Designing a helical minibinder against Streptomyces YbaB

A phenylalanine, the only aromatic residue in the target sequence, projects from a helix of the Streptomyces nucleoid-associated protein YbaB. Around it lies a site made largely of hydrophobic side chains and arginines, and the binder considered here is a 66-residue minibinder that meets it with two helices.

The target sequence: MSSSLKEQQQQAIEEFKKMRQALIDARNQVRTLSATARSRDGAVEVTVGTDGSPSGLRFPNNKFKEMTGQALAASVLEAMAASRAQVASRATAIIEAAGGVGPGTASGGALDRVNLDKLLDGGSLEEVLAPRRAGGEGRV

The starting binder: SSELSAEKMIKILEKLEKAMREHLKDAAKQGNKEEAKEIEENLELMDELMELLKEFLEILEEEEEN

Folding the sequences together gives this model.
Amino acid sequence: MSSSLKEQQQQAIEEFKKMRQALIDARNQVRTLSATARSRDGAVEVTVGTDGSPSGLRFPNNKFKEMTGQALAASVLEAMAASRAQVASRATAIIEAAGGVGPGTASGGALDRVNLDKLLDGGSLEEVLAPRRAGGEGRV
Amino acid sequence: SSELSAEKMIKILEKLEKAMREHLKDAAKQGNKEEAKEIEENLELMDELMELLKEFLEILEEEEEN
């Protein structure tokens, strides 16, 4: 096995370890994610977590006292939808940022997408990791 | 997109893992315990990466649907 192939394999493993850590960090960020949104009229604030379940509802001012029950219910639903949209947007952003670390990324280390495809298609990692099996098709 | 990249990465990791399992068998047959241990550690890394990527794919797919 050439030292260049071994060096490429070791570099790929290190990049995968960096990717693992970035994905673990992103998972932790997503798991603790929450967002608070206010209805357009400002009467209601709702907080939701990553499962979309409301964890808090508050009236940040006294506008609710001047509202019909119908208007207040609409403001609650609006604030809930807005907070869910914020959570979804933030979760996607965290996941996309984590995808910017490790092999095949624009900011990645020694292995970007082109190098990774070359290693796999050129047989560098496959040659090292998949030793020749017995016999197979030998020539006569 | 991040969803497409994650799916491609999972396929690459699956190919690497399959090749590494064949190498592990050969190392075990040769009695090379140090090499076998190293391959097992790298296999664990591949498994963890695939699980994390699959979790994120599920999150991304749920957002697209909803």

That phenylalanine is target F16. In the starting model it is surrounded by binder L13 and L16 from helix 1 and L45, M46 and L49 from helix 2. Farther along helix 2, binder L52 and F56 lie against target L23 and R27, while binder E48 and E55 form salt bridges with target R20 and R27, respectively.

All structures and outcomes here come from computational prediction, and none is measured in the laboratory. Each step makes several substitutions in the incumbent, the best binder so far, and is compared with it. Substitutions always refer to binder residues.

1. I12A+L16I+E63I is predicted to bind about as well as the starting design, which remains the incumbent. On helix 1, A12 still touches target L116, and I16 contacts target L119 in place of F16. Near the end of helix 2, I63 stays against target A88 but cannot form the glutamate's hydrogen bond to target T92. Binder I59 also moves from target I95 to V30, and binder N66 gains a backbone hydrogen bond with target R84. The gains and losses may simply cancel.

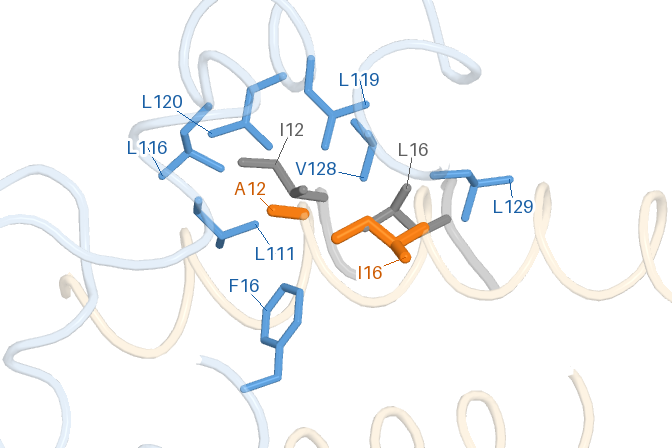
L16I and I12A near target F16, L116 and L119, with old side chains in gray, new ones in orange and target residues in blue. Dashes in these pictures mark polar contacts in a single prediction; the discussion ignores those that don't recur across predictions.

2. L16D+F56L+E63D is computed to be strongly unfavorable. The variant cannot be placed reliably, so only the old contacts can guide us. Binder L16 lies against target F16, where an aspartate would bring charge to a nonpolar ring. Binder F56 spans target L23, A26, R27 and I95, a surface that leucine would cover less fully. Either change could be costly.

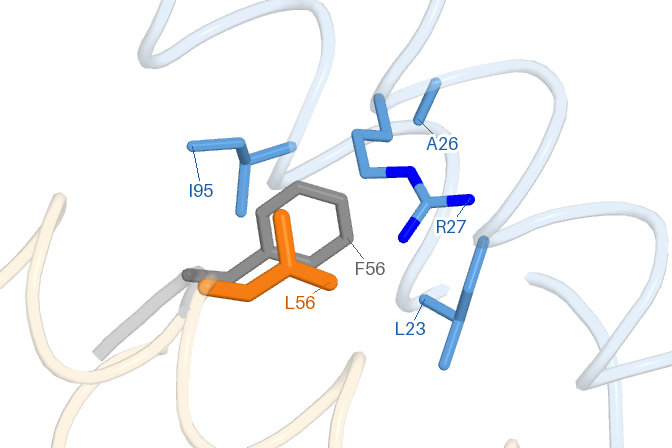
F56L with target L23, A26, R27 and I95, the variant laid onto the earlier design's pose.

3. M20Y+E48M+L52F is predicted to bind much more weakly, and no dependable arrangement of the complex emerges. Binder M20 has no consistent target contact to lose, but methionine at 48 removes the charge that pairs with target R20. Binder L52 fits among target L23, I24 and R27, where a rigid phenyl ring may be too bulky despite being hydrophobic.

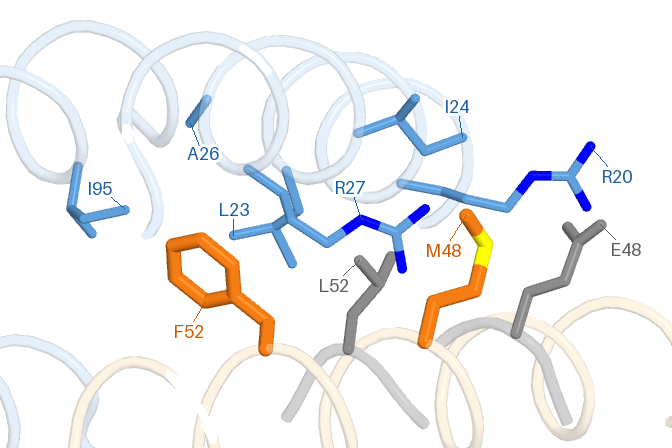
L52F and E48M beside target R20, L23, I24 and R27.

4. The calculation strongly disfavors K8D+M9V+L52E and leaves the binder's placement uncertain. Binder K8 makes no steady contact in the incumbent, whereas M9 reaches target M19, which a short valine might not. Glutamate at 52 would put a carboxylate against target L23 and I24. Stripping water from a charged group is expensive, so this is a plausible contributor.

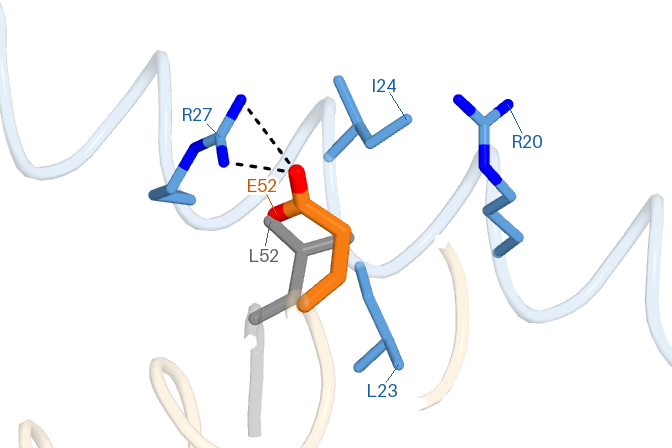
L52E among target R20, L23, I24 and R27.

5. L45F+E48Q+E63L is predicted to bind far worse. Binder F45 keeps the leucine's partners, target F16, K17 and R20, but Q48 offers R20 a neutral hydrogen bond in place of a salt bridge. Binder L63 leaves target A88 and T92 and only grazes A91. The binder shifts, parting its M46 from target F16 and its I59 from target I95. A side chain can thus keep its neighbors while the wider fit deteriorates.

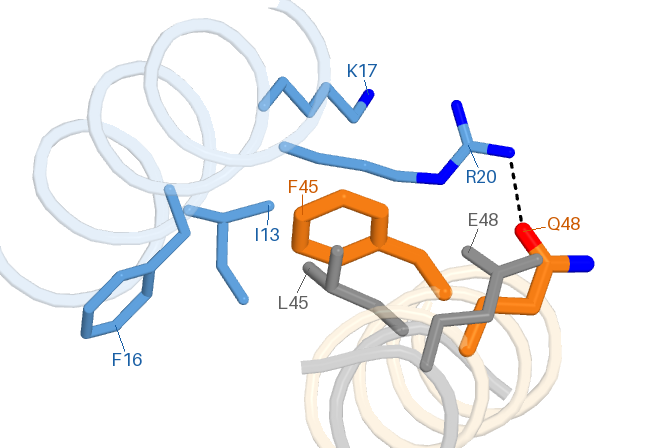
L45F and E48Q with target I13, F16, K17 and R20.

6. S2H+F56Q+E63D is heavily disfavored by the calculation, and the binder adopts a different pose. Its residue 2 moves from target E96 to A93, and residue 63 moves to target A85. Binder Q56 lies against target A88 and A91, away from the patch around target L23 that phenylalanine covers. A polar amide is probably a poor anchor for that patch, although its effect is not isolated here.

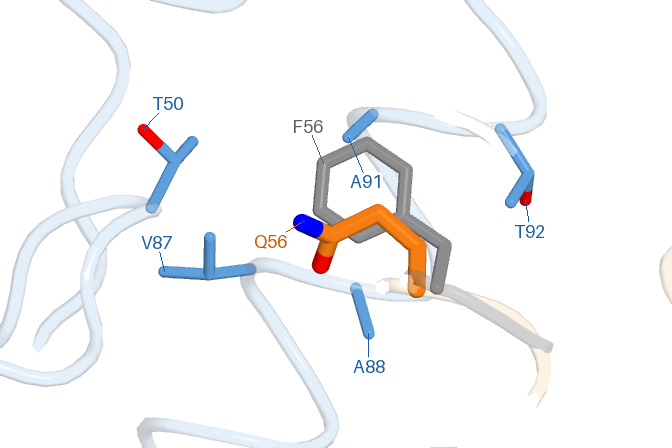
F56Q near target V87, A88, A91 and T92, the old binder laid onto the new pose.

7. For E22R+L45F+L49K, predicted binding is much weaker, with no trustworthy pose. Binder E22 has no regular partner on the target, while L45 and L49 both lie against target F16 and R20. Lysine at 49 would bring a positive charge into this hydrophobic cluster, close to an arginine, and the larger ring at 45 may add crowding.

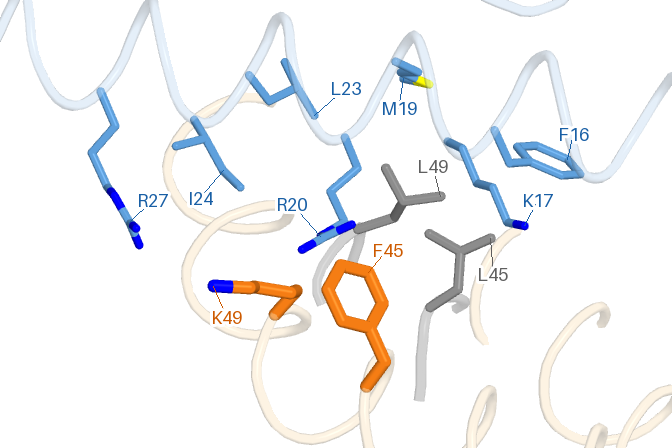
L45F and L49K with target F16, K17, M19 and R20, the variant superimposed on the earlier pose.

8. H23Q+L49F+L52I is computed to be very unfavorable, and its contacts cannot be assigned with confidence. Binder H23 has no steady contact beforehand. The two helix 2 substitutions stay hydrophobic but alter shape: F49 needs more room beside target F16, M19 and R20, and I52 branches closer to the backbone beside target L23 and I24. This suggests that hydrophobicity alone is insufficient here.

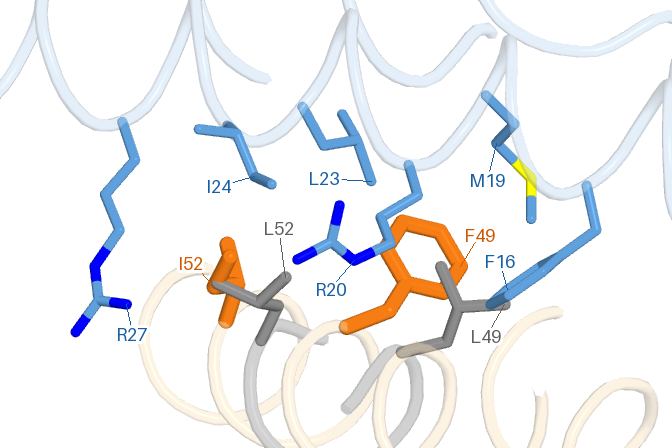
L49F and L52I along target F16, M19, R20, L23, I24 and R27.

9. E48I+L52E+L60N is predicted to bind far more weakly, and the model finds no convincing placement. Judging from the incumbent, I48 forfeits the salt bridge to target R20, E52 again sets a charge against target L23 and I24, and N60 replaces a leucine resting on target T92. Helix 2 probably loses support along much of its length.

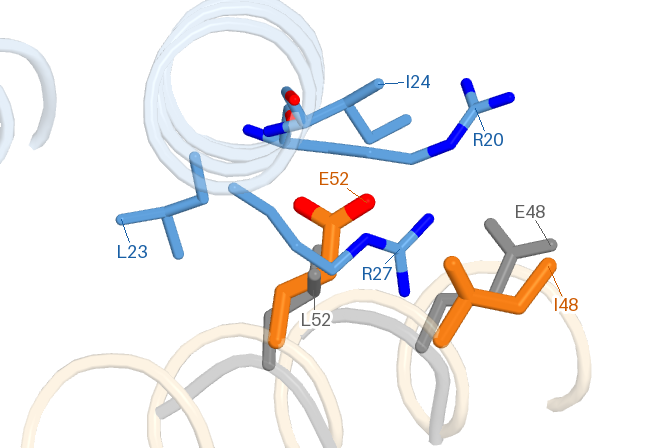
L52E and E48I with target R20, L23, I24 and R27, the variant overlaid on the earlier pose.

10. S2L+M20P+E22R is computed to be roughly neutral and is not carried forward. The pose shifts, and binder L2 touches target I95 as well as E96. Binder positions 20 and 22 make no persistent target contact before or after. Proline usually disturbs a helix, and the contacts do not explain why it is tolerated here.

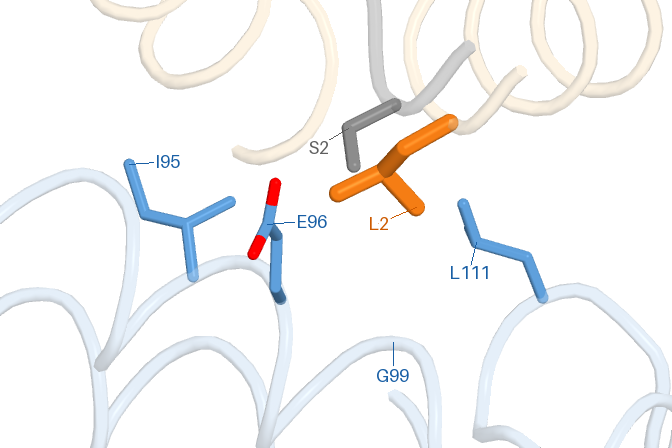
S2L near target I95, E96, G99 and L111.

11. The calculation strongly disfavors L16G+L49I+F56Y. In a shifted pose, binder G16 has no side chain to offer target F16, and binder M46 loses that ring too. Binder I49 merely brushes target L23, while Y56 holds no steady contact. Packing is therefore lost around both target F16 and L23, though we cannot tell which substitution starts the displacement.

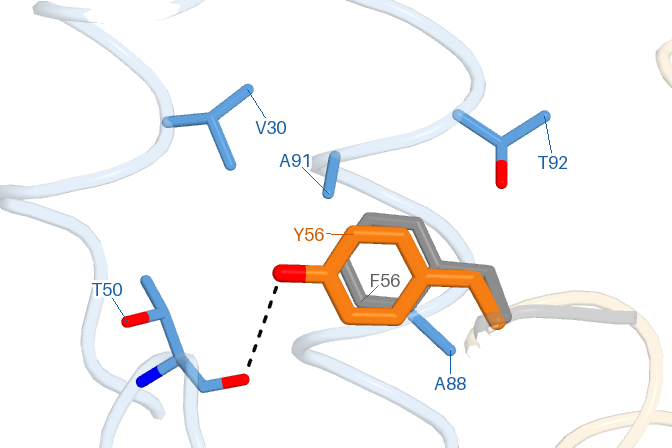
F56Y with target V30, T50, A88, A91 and T92, the old binder laid onto the new pose.

12. A19L+H23E+M46F is predicted to bind more tightly and becomes the incumbent, so all three substitutions carry forward. Binder A19 and H23, on helix 1, have no steady contacts in the starting design. Now L19 reaches target L125 and V128, and E23 also rests against L125. On helix 2, F46 keeps the contact with target F16 and makes it an aromatic pair. The longer side chain at 19 plausibly buries hydrophobic surface that alanine cannot reach, but the credit belongs to the set.

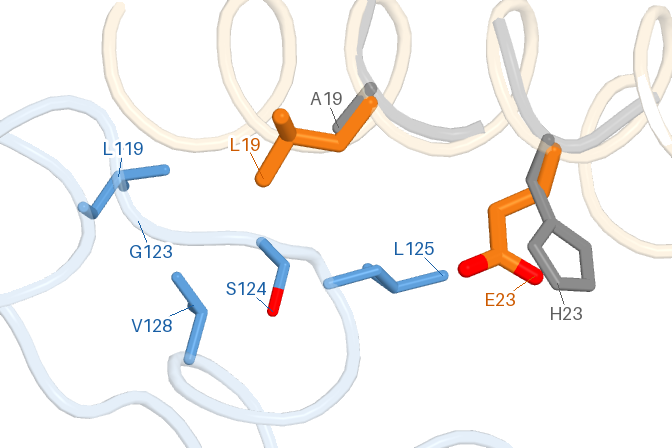
A19L and H23E near target L119, L125 and V128, the old binder superimposed on the new pose.

13. Against this new incumbent, L13F+L19V+E55V is predicted to bind much worse. No reliable pose is available, but each substitution threatens an existing contact. Binder F13 may crowd target F16, V19 may fall short of target L125 and V128, and V55 cannot form the salt bridges that glutamate now makes with target R27 and R31.

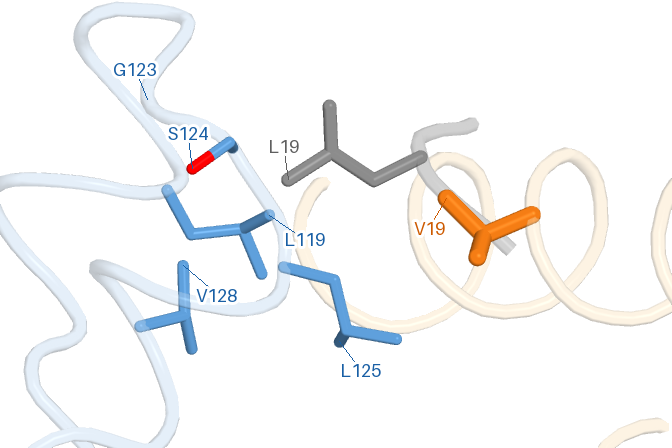
L19V beside target L119, L125 and V128.

14. E38A+F46L+L52H is computed to be highly unfavorable, leaving the geometry of the complex in doubt. Alanine at 38 removes a salt bridge to target K6, and leucine at 46 gives up the aromatic pairing with target F16. Histidine at 52 would present a polar ring to target L23 and I24. Any of these could contribute.

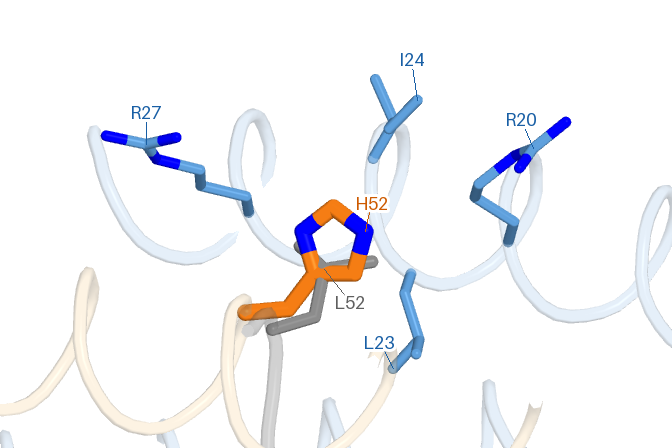
L52H among target R20, L23, I24 and R27.

15. Much weaker binding is predicted for I12E+F46Y+L53K, again without a well-defined pose. In the incumbent, binder I12 lies against target L111 and L116, and binder L53 against target L23. Charges at both positions are likely a poor match for these leucines. The effect of the added hydroxyl at 46, near target F16, cannot be separated from theirs.

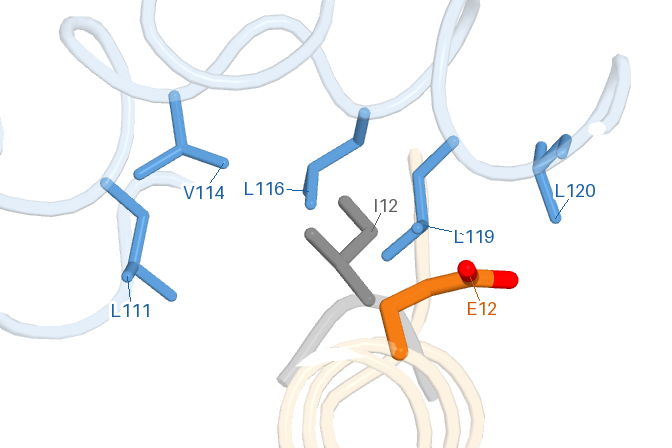
I12E with target L111, V114, L116, L119 and L120.

16. K8D+L52D+E55Y is strongly disfavored by the calculation. Binder D8 loses a marginal contact with target V101. Binder D52 trades the leucine's packing for a salt bridge to target R27, while Y55 abandons target R27 and R31 to lie against target D51 and hydrogen-bond to its backbone. As the binder shifts, its M9 moves from target M19 to I95 and its L49 gains target L23 and R27, but its L13 leaves target F16 and its E38 leaves target K6. The new polar contacts apparently do not repay what is lost.

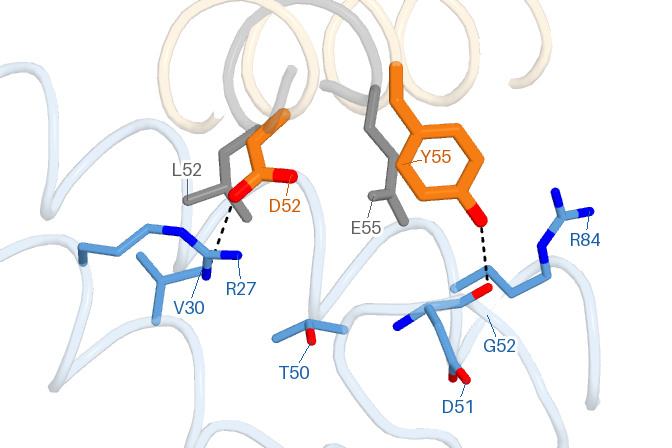
L52D and E55Y near target R27, V30, D51 and R84, the old binder overlaid on the new pose.

17. S2P+L49M+L53Y is favored by the calculation and replaces the incumbent. Binder P2 rests on target T92, whereas the serine it replaces has no steady contact in the previous incumbent. The flexible M49 keeps target F16, M19 and R20 and adds L23. Binder Y53 keeps target L23, reaches target M19 and G99, and hydrogen-bonds to the G99 backbone and to target S107. Tyrosine seems well suited to a hydrophobic surface with polar partners at its edge, although no variant tests it alone. Elsewhere, binder I59 moves from target I95 to V30, and binder E55 loses its packing against target R27 but retains the salt bridge.

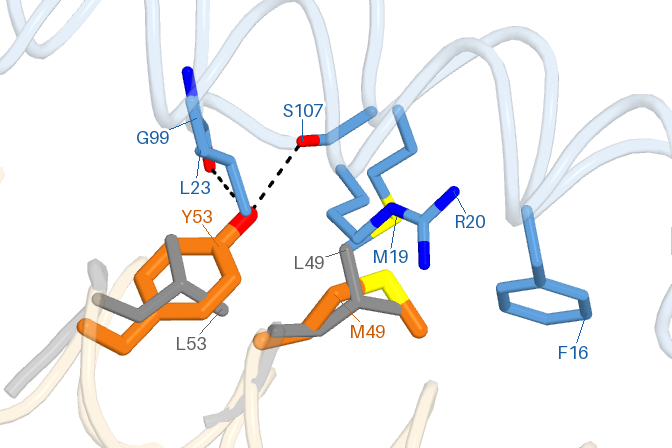
L49M and L53Y with target F16, M19, R20, L23, G99 and S107.

The best design overall is that of step 17, which carries S2P+A19L+H23E+M46F+L49M+L53Y. It is predicted to bind far better than the starting design, and its interface is modelled with confidence.

The final binder: SPELSAEKMIKILEKLEKLMREELKDAAKQGNKEEAKEIEENLELFDEMMELYKEFLEILEEEEEN

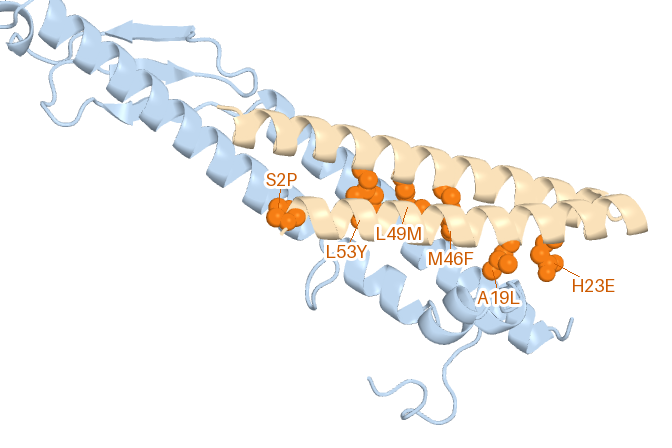
The whole final complex, with the target in pale blue, the binder in pale orange and the side chains that differ from the start as orange spheres.

For this target, the predictions favor a continuous hydrophobic face across both binder helices. Binder L13, L16, L45, F46 and M49 enclose target F16, while binder L52 and F56 cover the region around target L23. Helix 1 extends the face, with M9 and I12 against target L111 and a leucine at 19 reaching target L125 and V128. At binder position 53, the favored design has a tyrosine that both packs and forms hydrogen bonds. Along the border, it keeps glutamates opposite basic residues: binder E38 with target K6, E48 with target R20, and E55 with target R27 and R31.

The predictions disfavor designs that put charge at binder positions 12, 16, 49, 52 or 53, or that remove those bordering glutamates. Shape also appears to matter, since every variant that replaces binder L45, L52 or F56 fares much worse, even when the replacement is hydrophobic. Binder positions 2 and 63 look more permissive. Because all substitutions come in groups, these preferences are inferences, but together they favor preserving the central packing and its salt bridges while extending side chains toward nearby uncovered surface.